The target is anaphase-promoting complex subunit 1.

Target sequence: MAFRCKAQTLQVVDTEYSADAVEWCPVEGWHNILACGTYQLKKPESEPGQSRSEGSETPVRLGRLYLYSFEDQMFTPLTEIQRLEMVAILDLKWCHIPIAGRPVLGIANAQGVVKLAHLMGSE

Starting minibinder sequence: VSEEKYREYMDRFAAGIAAANGGGVALLLIDEETLQAILDEIDAEDRPLSNAEFAARFMELYARYQ

Here is the predicted structure of the unmutated complex.
Amino acid sequence: MAFRCKAQTLQVVDTEYSADAVEWCPVEGWHNILACGTYQLKKPESEPGQSRSEGSETPVRLGRLYLYSFEDQMFTPLTEIQRLEMVAILDLKWCHIPIAGRPVLGIANAQGVVKLAHLMGSE
Amino acid sequence: VSEEKYREYMDRFAAGIAAANGGGVALLLIDEETLQAILDEIDAEDRPLSNAEFAARFMELYARYQ
């Protein structure tokens, strides 16, 4: 038996899309930051009236990146800080070493592109 | 810009953003090439800027790359 205590649910958050990556920030001073990457299970469908006749392209699967702050003394300890609409997210990885003193998040998307995000500001 | 200036400018940018956000954090989605280009442009303008003015100028240029 590897566990010495029982896990308890602190909070449940609905990400609306399918969550496939969840990564705590490993950088000293920012261990309370959590990133979550999501994707739509089915391709986006056109809204009524949307035209595909000009510049027609295959619809790309969409996703959303969530950023949360964790505070264990709050009733709902996970607070959404930010959400960003983008192409479907396949993976997230934080750089374990800060760049210019700031954490950097790598975001791998369904188009085979890796985007970088710098964590700015301070508490 | 030099590595020393890069770090200085990133510190100033973070300070300016933190003041604007009331001490909060946010992700800035930017590749390193674009980040370097914006910092080089601000550096070349060679104007004395406060941290708040630096952050505002950065975000103005950032909007052009969007």
């Amino acid at each position: 038996m590897a566990f010495r205590c029982k896990a308890q649910t602190l909070q449940v958050v609905d990400t609306e899309y399918s969550a496939d990556a969840v990564e705590w920030c490993p950088v000293e001073g920012w261990h309370n930051i959590l990133a979550c990457g999501t994707y739509q299970l089915k391709k986006p469908e056109s809204e009524p009236g949307q035209s595909r006749s000009e510049g027609s392209e295959t619809p790309v699967r969409l996703g959303r990146l969530y950023l949360y702050s964790f505070e264990d003394q709050m009733f709902t300890p996970l607070t959404e800080i930010q959400r960003l609409e983008m192409v479907a997210i396949l993976d997230l990885k934080w750089c374990h070493i800060p760049i210019a003193g700031r954490p950097v998040l790598g975001i791998a998307n369904a188009q085979g592109v890796v985007k970088l995000a710098h964590l700015m500001g301070s508490e | 810009v030099s590595e020393e200036k890069y770090r200085e400018y990133m510190d100033r940018f973070a300070a300016g953003i933190a003041a604007a956000n009331g001490g909060g954090v946010a992700l800035l989605l930017i590749d390193e090439e674009t980040l370097q280009a914006i910092l080089d442009e601000i550096d070349a303008e060679d104007r004395p800027l406060s941290n708040a003015e630096f952050a505002a100028r950065f975000m103005e240029l950032y909007a052009r790359y969007q």

All structures and outcomes described here are computed predictions, and none has been tested by experiment.

Trial 1 makes the substitution V25Y in the binder's strand, where valine lies against target L119, M120, G121 and S122. Predicted affinity improves, and V25Y enters the working design. The tyrosine gives up M120 but keeps the other contacts and adds target W30, I33, I81 and E123. Its ring probably covers a hydrophobic patch that valine is too short to reach.

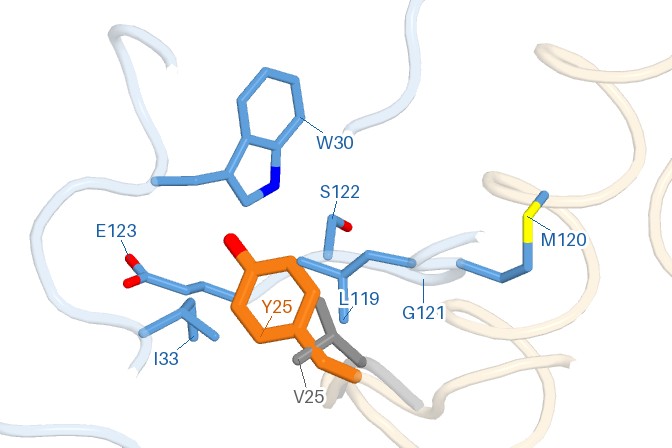
V25Y near target W30, I33 and L119 to E123, with the old side chain gray, the new one orange and target residues blue. Only one of the repeated predictions is pictured each time, with dashes for its possible hydrogen bonds; the description keeps to bonds found in a majority of the models.

Trial 2 tests E32I in the binder's second helix, replacing a glutamate that hydrogen-bonds to target H118. The modelled complex appears far less stable than with the working design, so E32 stays. The variant cannot be placed reliably on the target. Isoleucine branches at its beta carbon, close to the backbone, and that shape may suit this helical site poorly.

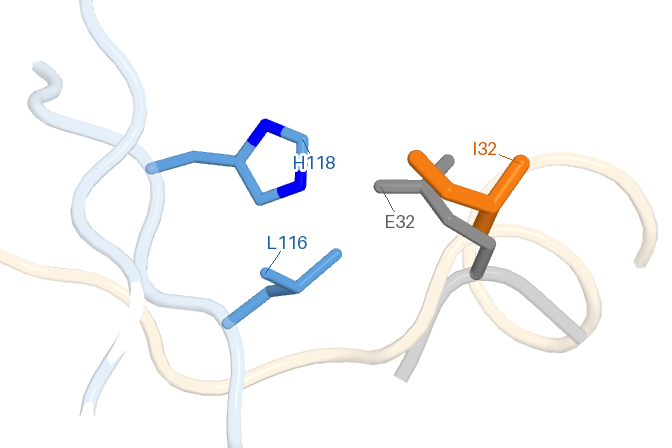
E32I beside target L116 and H118.

Trial 3 introduces L35F further along the same helix, where leucine rests against target H118. The variant shows greatly reduced predicted binding and is set aside. No dependable arrangement of the complex emerges. One possibility is that the rigid aromatic ring does not fit the space that leucine occupies.

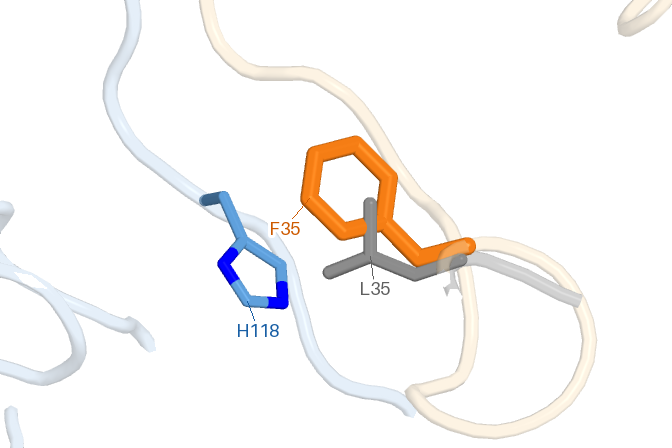
L35F beside target H118.

Trial 4, Y6F, removes the hydroxyl from a tyrosine in the binder's first helix that touches target A100. Predicted affinity falls, and Y6 is retained. Phenylalanine still meets A100, while binder R7 loses target G101 and binder L29 gains target K115. These small changes do not clearly explain the decline.

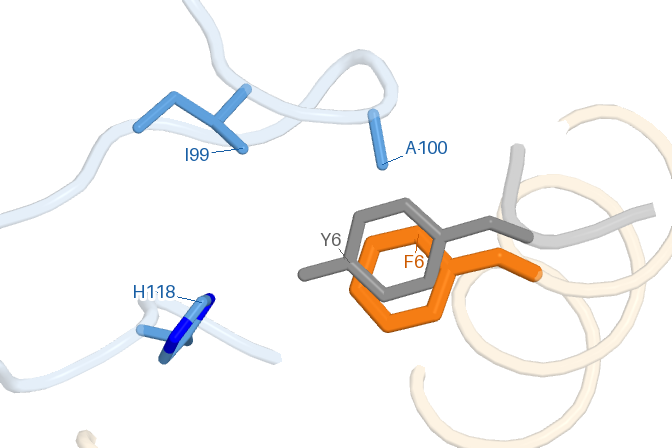
Y6F near target I99, A100 and H118.

Trial 5 makes A18T in the first helix, where alanine sits against target G121 and S122. With this substitution the modelled complex appears less stable, so A18 stays. Threonine forms a hydrogen bond to the S122 backbone, but binder I17 loses contact with G121. The larger side chain may disturb close packing by more than the new bond repays.

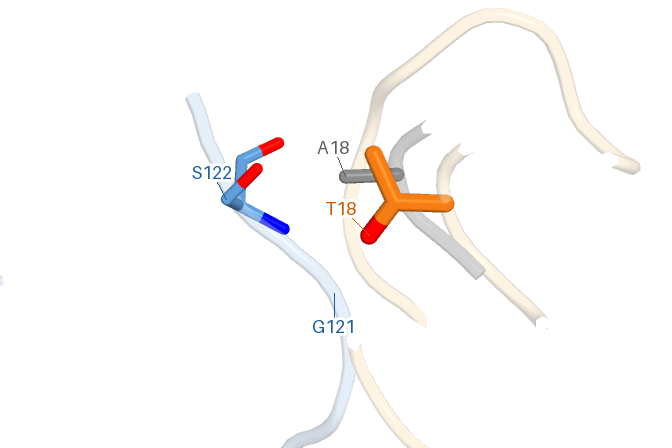
A18T beside target G121 and S122.

Trial 6 places L27N in the binder's strand. The leucine contacts target L65, L67, A117 and L119, and its backbone hydrogen-bonds to target Q82. Predicted binding is about unchanged, and the working design keeps L27. The binder shifts, bringing asparagine against target W30 and L119. New interactions, including a salt bridge from binder D11 to target R102 and a hydrogen bond from binder Y6 to target H118, may offset the lost packing.

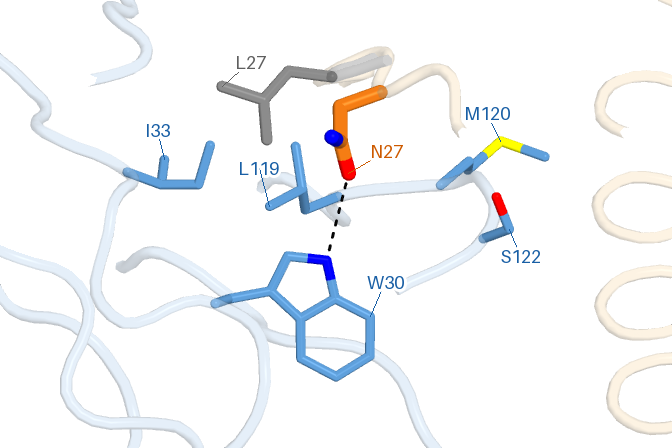
L27N near target W30, I33 and L119, with the old binder superimposed on the new pose.

Trial 7, L35G, removes the second-helix side chain that leans on target H118. Predicted affinity drops sharply, and the substitution is discarded. The binder has no trustworthy placement in this complex. Glycine offers no side chain for packing and tends to loosen helices, and either effect could contribute.

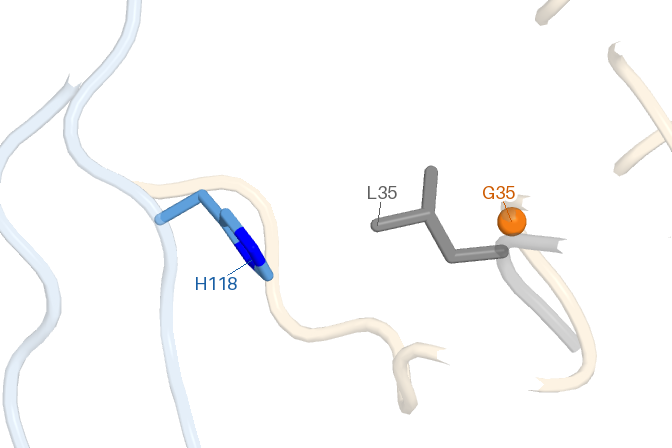
L35G beside target H118.

Trial 8 tests G24V in the loop before the binder's strand, where glycine makes a backbone hydrogen bond with the backbone of target S122. The computed complex appears far less stable, so G24 remains. The structure is too uncertain to show new contacts. Glycine can adopt backbone angles that valine disfavors, and the loop may need them to lead into the strand.

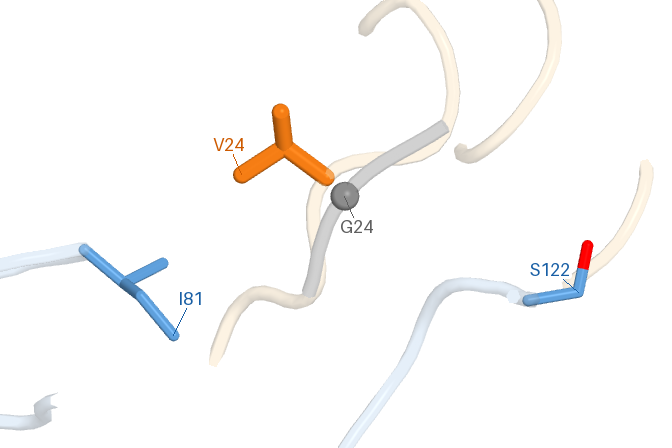
G24V near target I81 and S122.

Trial 9 introduces F13L in the first helix, where phenylalanine contacts target M120. The variant shows improved predicted binding, and the working design becomes V25Y+F13L. Leucine keeps the M120 contact, which binder L28 now shares. Binder R7 trades its contact with target G101 for a hydrogen bond to the target A100 backbone, and binder L35 eases away from target H118. The smaller side chain may let helix and strand settle more closely around M120.

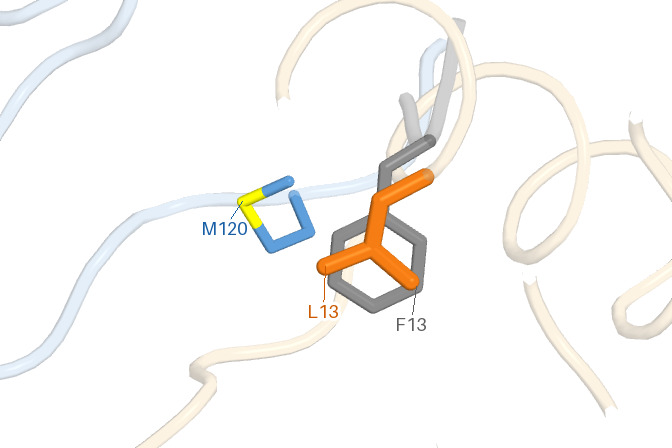
F13L beside target M120.

Trial 10 makes L28R in the strand. This leucine pairs its backbone with that of target H118 and also touches target M120. Predicted affinity is severely compromised, and L28 is kept. No reliable binding geometry is found. A long, charged side chain is probably hard to accommodate in the nonpolar packing around M120.

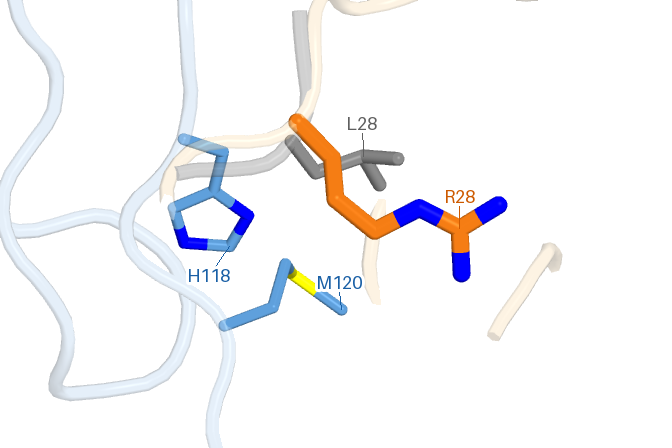
L28R near target H118 and M120.

Trial 11 tests L35K, at a leucine that now only grazes target H118. The modelled complex appears far less stable, and the working design stands. Lysine hydrogen-bonds to H118, but hydrogen bonds are lost from binder R7, I30 and E32 to target A100, L116 and H118, respectively. Taken with L35F and L35G, this suggests that leucine's size and nonpolar character help seat the second helix and the preceding loop.

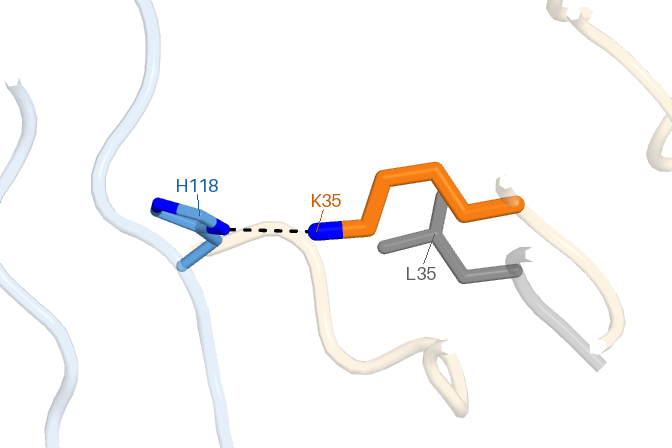
L35K beside target H118.

Trial 12 introduces A26Q in the strand, where alanine pairs backbone to backbone with target M120. The variant shows stronger predicted binding, making the working design V25Y+F13L+A26Q. Glutamine preserves the pairing. Binder L35 regains target H118, and binder R7 returns to target G101 at the cost of its hydrogen bond to A100. Glutamine itself adds no steady contact, so the source of the gain is unclear.

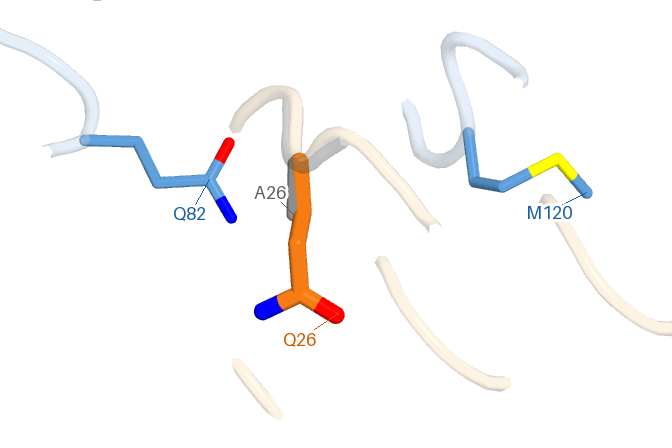
A26Q near target Q82 and M120.

Trial 13 makes E32L in the second helix, where glutamate by now has only marginal contact with target H118. Predicted affinity is essentially unaltered, and E32 stays. Leucine meets target L116, and binder I30 gains contact with H118 while binder M10 and L35 lose it. The contrast with E32I suggests that shape matters more than charge here, although the two trials start from different working designs.

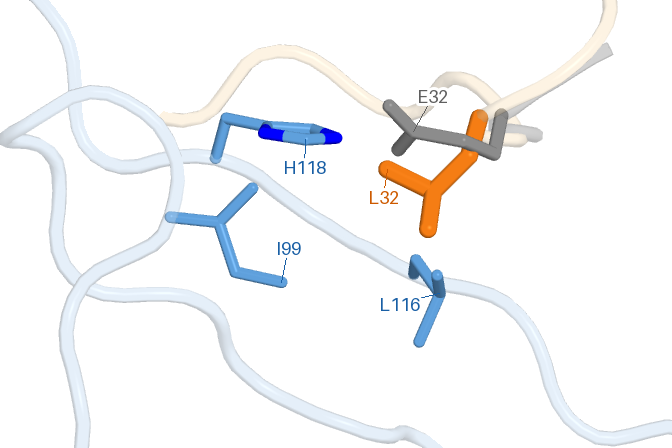
E32L near target I99, L116 and H118.

Trial 14, L27I, exchanges the strand leucine that touches target L65, L67, A117 and L119 for its isomer. The modelled complex appears far less stable, so L27 is retained. Isoleucine keeps L67, A117 and the backbone bond to target Q82 and gains target L84, but loses L65 and L119. Binder L35 also loses target H118. Branching nearer the backbone probably fits this hydrophobic surface less well, without the compensating shift seen for L27N.

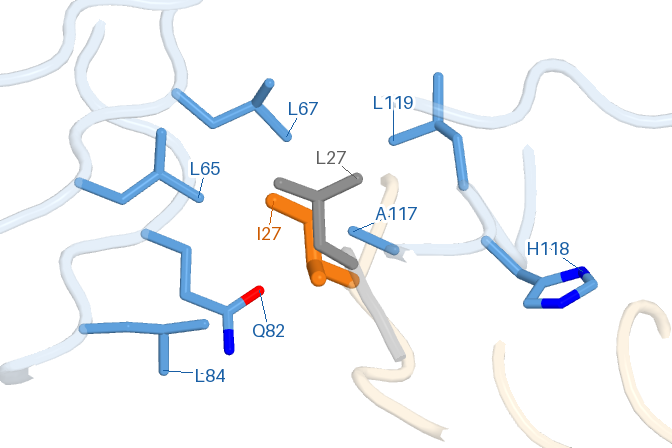
L27I among target L65, L67, Q82, L84, A117 and L119.

Trial 15 tests A20M at a first-helix position with no persistent target contact. The variant shows about the same predicted binding and is not carried forward. Methionine finds no lasting partner on the target either, which probably explains why its extra length makes little difference.

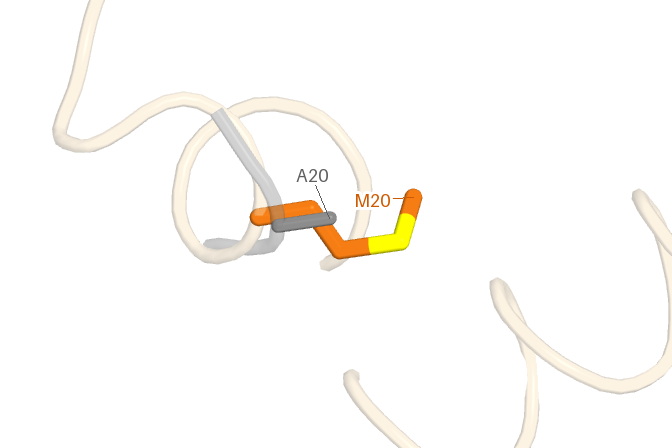
A20M, with no target residue close enough to be drawn.

Trial 16 introduces Y6N at the first-helix tyrosine that lies against target A100. Predicted affinity is roughly unchanged, and Y6 stays. Asparagine makes no steady target contact, binder M10 and L35 lose target H118, and binder L27 loses target L65. The ring thus seems dispensable. Both tolerated residues here carry a polar group, but the contacts do not explain why asparagine is accepted and phenylalanine is not.

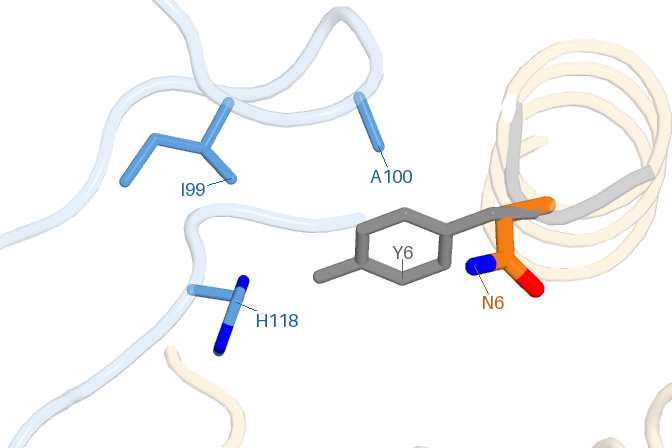
Y6N near target I99, A100 and H118.

Trial 17 makes G24T at the loop glycine whose backbone bonds to target S122. The computed complex appears far less stable, and G24 is kept. Threonine loses that hydrogen bond and only brushes target M120, G121 and E123. As with valine, a beta-branched residue probably hinders the turn that glycine allows.

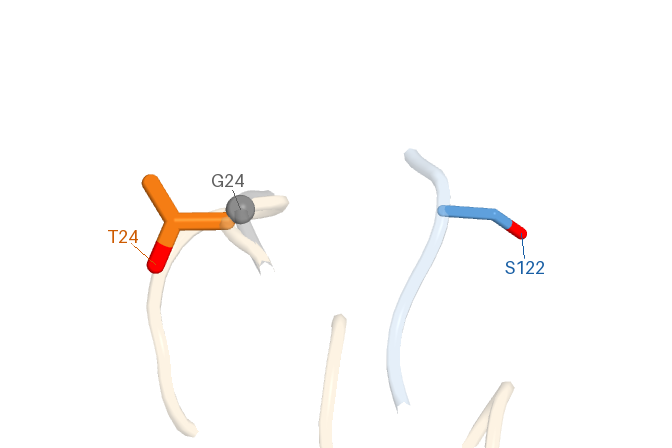
G24T beside target S122.

The best design overall is V25Y+F13L+A26Q. It is predicted to bind far better than the starting design, and its interface is modelled with confidence.

Final sequence: VSEEKYREYMDRLAAGIAAANGGGYQLLLIDEETLQAILDEIDAEDRPLSNAEFAARFMELYARYQ

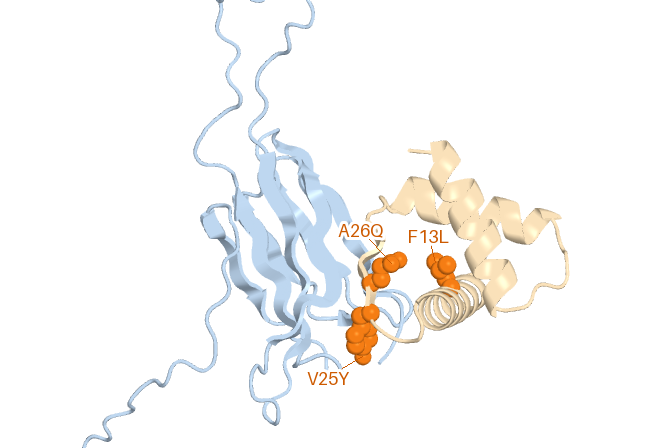
The final complex, with the target pale blue, the binder pale orange and the side chains of V25Y+F13L+A26Q as orange spheres.

The predictions favor a binder that lays a strand alongside the target's own, with backbone hydrogen bonds from binder G24, Q26, L28 and I30 to target S122, M120, H118 and L116, respectively. On that framework, binder position 25 benefits from a large aromatic side chain that reaches target W30, I33 and I81. Leucine at 27 fits the surface formed by target L65, L67, A117 and L119, and glutamine is preferred to alanine at 26. Target M120 is enclosed by nonpolar binder residues, including M10, L13, I17 and L28, with leucine favored over phenylalanine at 13. Glycine at binder position 24 and leucine at 35, next to target H118, outperform every replacement tried.

The predictions disfavor the beta-branched residues tried at binder positions 18, 24, 27 and 32, a positive charge at 28 or 35, phenylalanine at 6 or 35, and glycine at 35. Throughout, they tend to reward well-fitted side chains and intact backbone pairing more than an added side-chain hydrogen bond.